# A nanobody interface with autophagy-related protein 8

Target, autophagy-related protein 8: MRSKFKDEHPFEKRKAEAERIRQKYADRIPVICEKVEKSDIATIDKKKYLVPADLTVGQFVYVIRKRIKLSPEKAIFIFVDEVLPPTAALMSSIYEEHKDEDGFLYITYSGENTFGDL

Starting nanobody: QVQLQESGGGLVQPGGSLRLSCAASGFTVSDYDMNWVRQAPGEGREWVSSIWGDDGRTYYADSVKGRFTIARDNVKNTLYLLMDSLKSDDTAVYYCARLDNYDGEFVIIAYSWGQGTQVTVSS

Folding the sequences together gives this model.
């Protein structure tokens, strides 16, 4: 799965940005959040996030729901390396396991749970 | 500079009621999603309720639905939590929080927190 952010920005620029922002906000995790291509869910207005280390995955999902103004009855799922992370997991734990070589954590979201069976 | 100051906590008997207030300065409360979060002794922080900044939709944790009401007064720039039918399990320090801030293109998922107000429910 290709990230638009990676396609639009060279590795060295992405790495420099992640290093600089982590130096400024040492207790936060830099995240790139993008919609799964072909999902009919609304496209998020911002892709770059600084997330507290003690935020859970479920709390991050709530943030995404708000930014896309998703109705309470509609489902949303997030994916890290094409796998649904546990909702109770800390974002810091996900970062340590799944961070990119550029220093960002890449997350995608979708209105479908179709990737959970892969 | 963003500041949040909670007040209105106290000692109350089970079944009682309290109204918590959160005075905000440095920003307009109606422009941001606002939250109440609580922390009981020796436990992590638990989300209680939210009100969305743009349309005023409200959300509640299952543990407080039907008993708590989140509200805001845009003239006073103040967030409220109206708590009814209080239980001993509601004993905690209550914080109001703002979810978002910005630095350039980054959304800072920052709970700007007040100092908290103690609510104690005891028989």
């Amino acid at each position: 799965m290709r990230s638009k952010f990676k396609d639009e920005h060279p590795f060295e620029k992405r790495k420099a940005e992640a290093e600089r922002i982590r130096q400024k906000y040492a207790d936060r995790i830099p995240v790139i959040c993008e919609k799964v291509e072909k999902s009919d869910i609304a496209t998020i207005d911002k892709k770059k996030y600084l997330v507290p280390a003690d935020l859970t995955v479920g709390q991050f999902v709530y943030v995404i729901r708000k930014r896309i103004k998703l109705s309470p009855e509609k489902a949303i799922f997030i994916f890290v390396d094409e796998v649904l992370p546990p909702t109770a997991a800390l974002m810091s734990s996900i970062y340590e396991e799944h961070k990119d070589e550029d220093g960002f954590l890449y997350i995608t979201y979708s209105g479908e749970n179709t990737f959970g069976d892969l | 500079q963003v500041q949040l100051q909670e007040s209105g906590g106290g000692l109350v008997q089970p079944g009682g009621s309290l109204r918590l207030s959160c005075a905000a300065s440095g920003f307009t409360v109606s422009d941001y999603d606002m939250n109440w979060v609580r922390q009981a002794p020796g436990e992590g922080r638990e989300w209680v309720s939210s009100i969305w900044g743009d349309d005023g939709r409200t959300y509640y944790a299952d543990s407080v639905k039907g008993r708590f009401t989140i509200a805001r007064d845009n003239v006073k720039n103040t967030l409220y939590l109206l708590m009814d039918s209080l239980k001993s399990d509601d004993t905690a320090v209550y914080y109001c929080a703002r979810l978002d801030n910005y630095d350039g293109e980054f959304v800072i998922i920052a709970y700007s927190w007040g100092q908290g107000t103690q609510v104690t429910v005891s028989s």

The site centred on the target's K48–P52 strand, with a hydrophobic pocket around I21 and F104 on one side and a helix bearing Y62, V63, K66 and R67 on the other. The nanobody's CDR3 loop lay along the strand, paired with it through backbone hydrogen bonds, while CDR1 and CDR2 faced the helix.

All structures and mutation effects were predicted computationally, not measured. Each trial mutated the working design, the best nanobody up to that point, and was compared with it. Numbering is sequential along each chain and follows no antibody scheme.

## CDR3 and the charged rim

Trial 1 made D103->V in CDR3, where the aspartate had formed a salt bridge with target K24 and rested against target Y25, hydrogen-bonding to it. Predicted affinity fell, and the mutation was dropped. The variant could not be placed reliably, but removing an acid from such basic surroundings was a plausible cost.

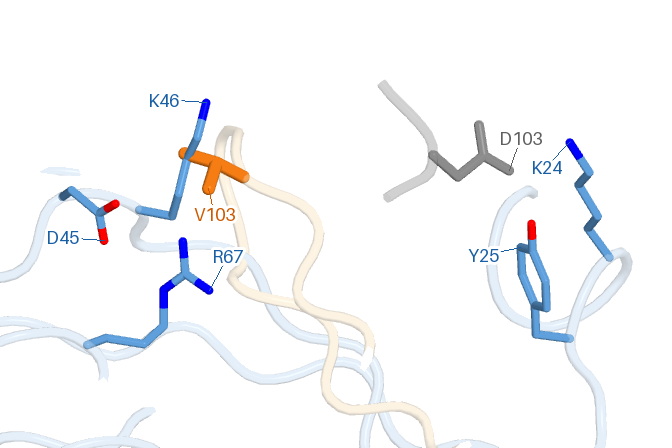
D103->V laid onto the earlier pose, with the old side chain gray, the new one orange, and target residues including K24, Y25 and R67 blue. Throughout, dashed lines are the polar contacts of just the one model drawn; only those that persist from model to model count as bonds in the text.

Trial 2 paired D31->S in CDR1 with E105->D in CDR3. D31 had no consistent partner, while E105 had a salt bridge to target K48. The pair was predicted to be harmless but offered no gain and was not kept. S31 also found no partner, and the shorter D105 still reached K48, which probably explained the tie.

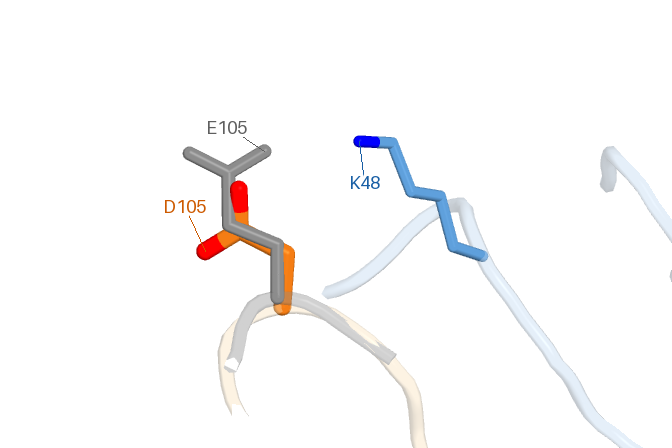
E105->D beside target K48.

Trial 3 combined D54->L in CDR2 with V107->F. Binder D54 had formed a salt bridge with target K69; V107 had touched target K46 and Y49 and made backbone bonds to K48 and L50. Predicted affinity held level, and the working design stayed unchanged. L54 lost the bridge, while F107 kept the valine's contacts and added target V63 and R67. In the shifted pose, binder D103 traded target K24 and Y25 for K46. Gains and losses may have cancelled.

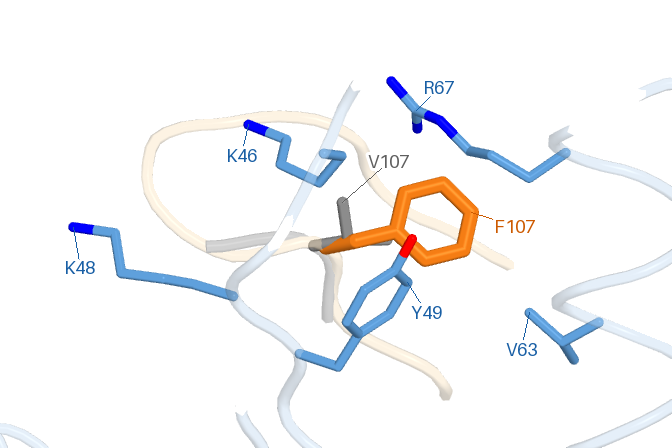
V107->F among target K46, K48, Y49, V63 and R67.

Trial 4 put E105->D and V107->F together, changing the acid paired with target K48 and the valine against target K46 and Y49. This variant was expected to be a weaker binder and was set aside. Each mutation had been tolerated in other company, and without a dependable pose the contacts could not explain the difference.

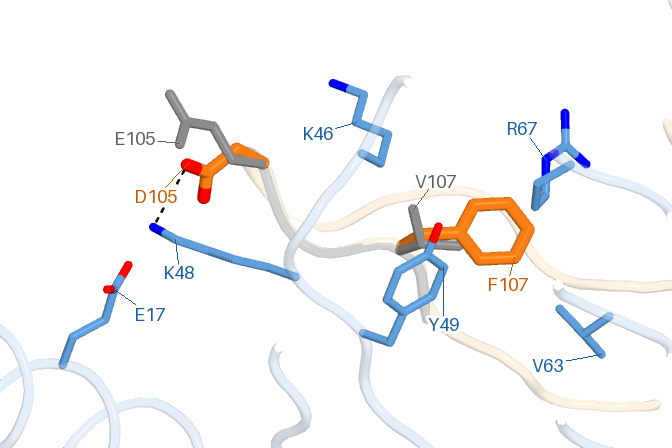
V107->F and E105->D with target E17, K46, K48, Y49, V63 and R67.

Trial 5 made D54->E and D103->V, at the acids bridging to target K69 and K24 respectively. The pair was predicted to be harmful and was discarded. Its placement was uncertain, though D103->V, unfavorable alone, could have sufficed to cause the decline.

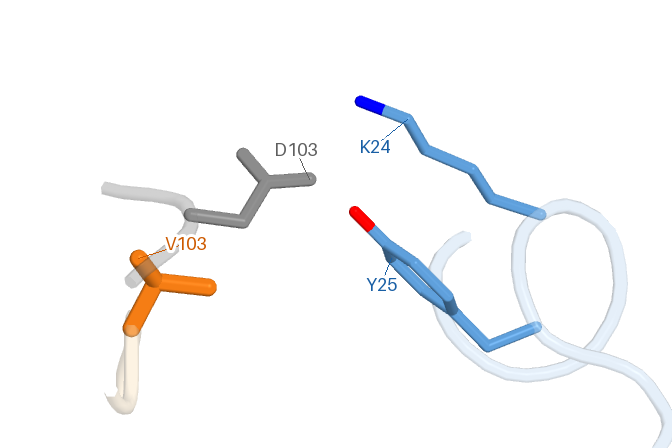
D103->V laid onto the earlier pose, near target K24 and Y25.

## The strand and its flanking pockets

Trial 6 joined D103->E with F106->V. D103 had engaged target K24 and Y25, and the F106 ring had sat among target E17, I21, K48, L50 and F104. Predicted affinity fell, so neither was retained. No trustworthy pose emerged. Valine was probably too small to fill the pocket, although the longer acid may have contributed.

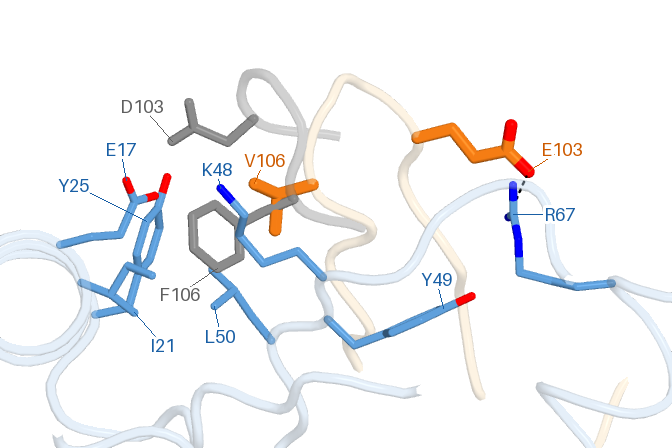
F106->V and D103->E with target residues including I21, Y25, K48 and L50.

Trial 7 introduced I109->V and A110->E in CDR3. I109 had lain against target Y49, V51, P52 and V63, with its backbone bonded to R28 and L50; A110 had only grazed R28. Predicted affinity rose, and both mutations entered the working design. E110 formed a salt bridge with target R28, and V109 nestled among target V51, P52, L55 and V63.

The pose moved, bringing framework R45 to target D54 and framework W47 to target Q59. Binder D103 left target K24 and Y25, so those particular contacts appeared dispensable. The new charge pairs or a better pocket fit could have helped, but the two mutations were not tested separately.

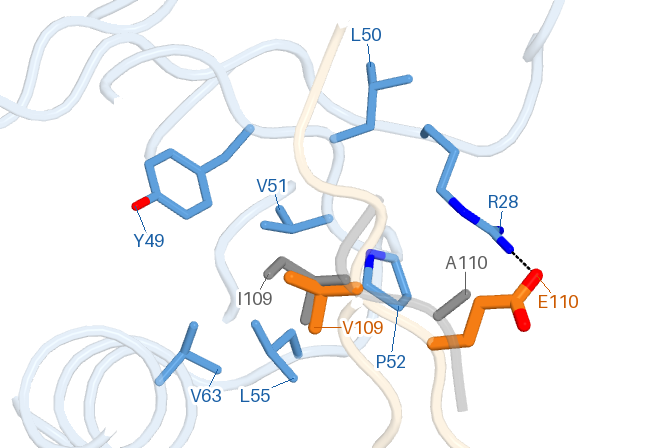
I109->V and A110->E with target residues including R28, V51, P52, L55 and V63.

Trial 8 made N101->M and Y111->F, also in CDR3. N101 had hydrogen-bonded to target R67, while Y111 had touched target L55 and Q59 and hydrogen-bonded to the latter. The pair was predicted to be helpful and was carried forward. M101 lay along target K66 and R67, F111 stayed against L55, and the backbone of binder V109 gained a bond to target R28. Nonpolar contact, including with the long stems of lysine and arginine, may have suited this surface better than the old polar groups.

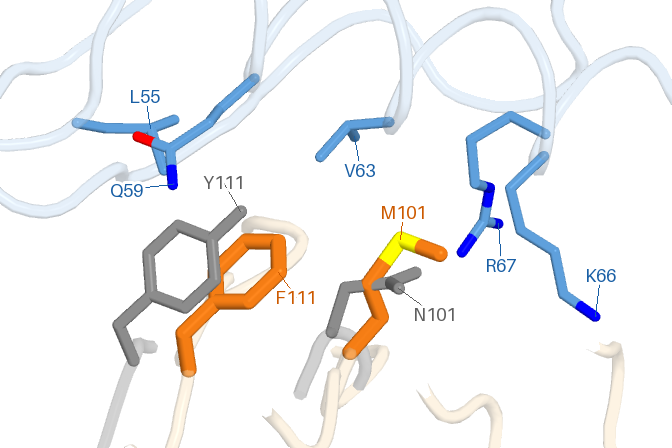
Y111->F and N101->M with target L55, Q59, V63, K66 and R67.

## The Y62 helix and the neighbouring strand

Trial 9 tested D33->S alone in CDR1, where the aspartate had leaned on target K66 and formed a salt bridge with it. Predicted affinity rose sharply, and S33 joined the working design. The serine settled against target Y62 as the nanobody repositioned. Binder W52 moved from target K66 and K69 onto Y62, binder N35 hydrogen-bonded to target Q59, and binder W47 reached target T56. A small neutral residue apparently allowed a fit against the helix that was worth more than the salt bridge.

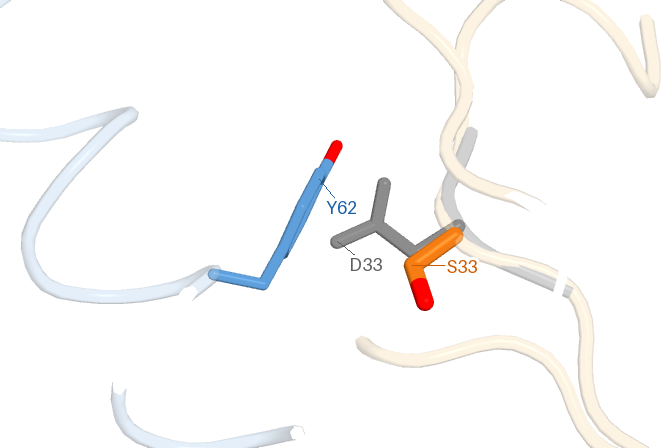
D33->S beside target Y62, with the old binder laid onto the new pose.

Trial 10 changed two residues that had touched target Y62, through S33->T and, in CDR3, L99->Q. The result was expected to be a much weaker binder and was rejected. T33 only brushed target K66, and Q99 made glancing contact with Y62, V63 and K66. Binder N35, W47 and W52 lost the contacts gained in trial 9. Extra bulk at 33, polarity at 99, or both probably unsettled the fit.

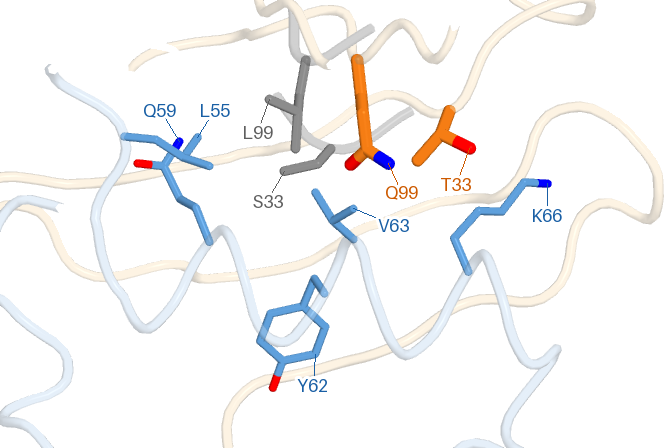
L99->Q and S33->T with target L55, Q59, Y62, V63 and K66.

Trial 11 combined S33->D with E105->P. S33 had contacted target Y62, and E105 by then had a salt bridge to target R20 while lying near the like-charged E17. Predicted affinity fell, and the working design stood. D33 returned to target K66, the contacts with target Q59 and T56 made by binder N35 and W47 disappeared, and P105 scarcely reached target K48. Reversing trial 9 was a likely cause, though proline also removed a charge pair.

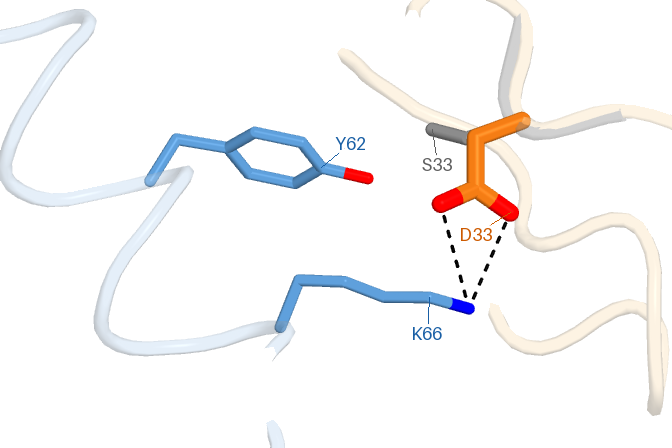
S33->D with target Y62 and K66, the old binder laid onto the new pose.

Trial 12 made S33->T and F106->D, altering the serine against target Y62 and the ring in the pocket at target I21 and F104. The combination was predicted to be harmful and was not adopted. T33 kept contact with Y62 and hydrogen-bonded to it. D106 paired with target K48 but gave up the hydrophobic contacts and sat near acidic E17, making it the likelier culprit. Threonine's fit here also suggested that L99->Q had mattered more in trial 10.

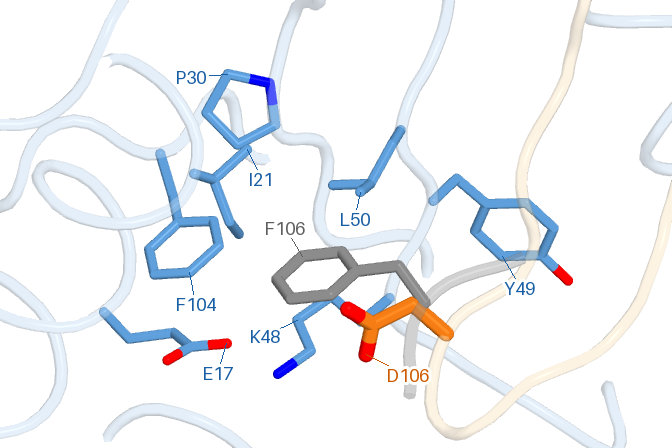
F106->D among target residues including E17, I21, K48, L50 and F104.

Trial 13 tested W52->Y alone in CDR2, where the tryptophan had spanned target V61, Y62 and R65. Predicted affinity fell steeply, so W52 stayed. Tyrosine touched only Y62, suggesting that its smaller ring could not cover enough of the helix.

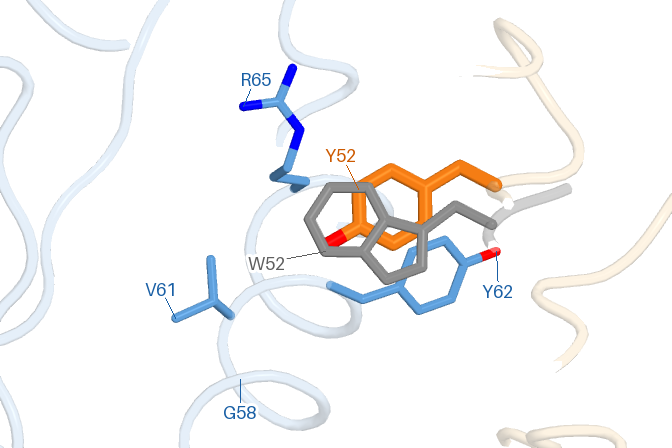
W52->Y with target G58, V61, Y62 and R65.

Trial 14 paired D54->N with L99->G. Binder D54 had merely skimmed target Y62, whereas L99 had pressed against it. The pair was predicted to be very harmful and was dropped. Neither new residue held a lasting contact. The pose shifted, and binder S33, N35 and W47 lost their partners, although binder D100 and D103 regained salt bridges. Losing leucine's bulk was the more plausible cause, but it was not isolated.

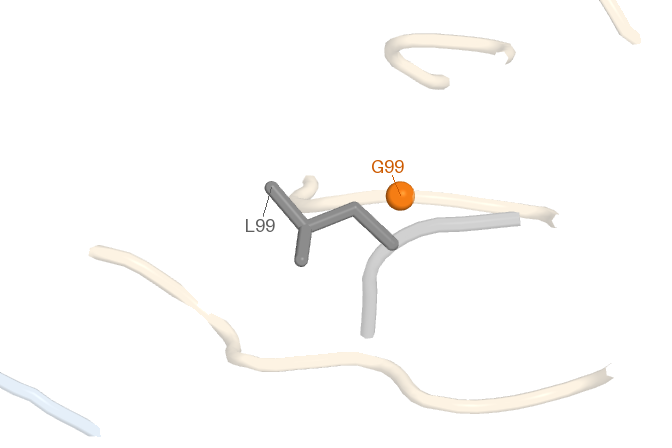
L99->G, with the old binder laid onto the new pose.

Trial 15 made L99->D and V107->G. L99 had rested on target Y62, and V107 had touched target K46 and Y49 while pairing with the strand. A far weaker binder was expected, and neither mutation was kept. The complex could not be modelled with confidence. Both changes removed hydrophobic side chains, and glycine may also have loosened the paired backbone.

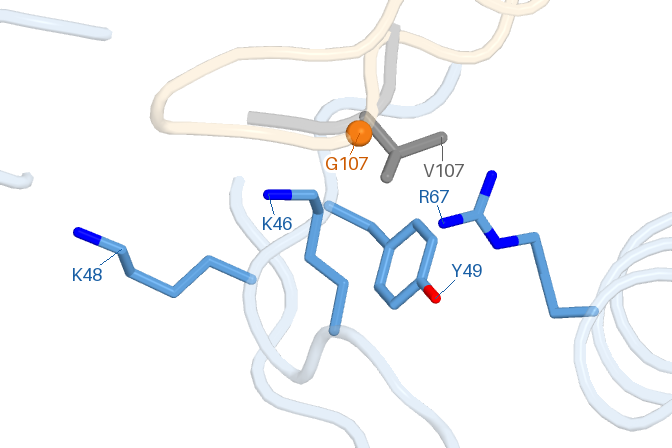
V107->G with target K46, K48, Y49 and R67.

## The whole interface

The best design of the series carried D33->S, N101->M, I109->V, A110->E and Y111->F. Its interface was modelled confidently, and its predicted affinity stood far above that of the starting nanobody.

Its sequence: QVQLQESGGGLVQPGGSLRLSCAASGFTVSDYSMNWVRQAPGEGREWVSSIWGDDGRTYYADSVKGRFTIARDNVKNTLYLLMDSLKSDDTAVYYCARLDMYDGEFVIVEFSWGQGTQVTVSS

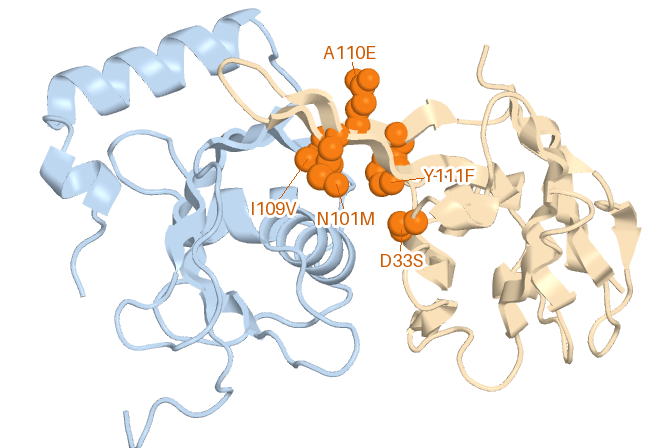
The final complex, with the target pale blue, the binder pale orange and the side chains that differ from the start as orange spheres.

The predictions favored a CDR3 that paired its backbone with target K48 and L50 through binder positions 107 and 109, both valine in the best design. Around them, they favored an aromatic ring at 106 for the pocket at target I21 and F104, an acid at 110 facing target R28, nonpolar residues at 101 and 111, and an aspartate at 103 near the basic rim. Most of these preferences came from paired mutations and were correspondingly less certain.

The clearest evidence lay around target Y62, where the predictions favored a small neutral serine at binder 33 and a broad tryptophan at 52, probably supported by leucine at 99. They argued against aspartate at 33, a smaller ring at 52, glycine or polar residues at 99, valine at 103, and small or acidic residues at 106. On this helix, close side-chain fit appeared to count for more than an extra salt bridge.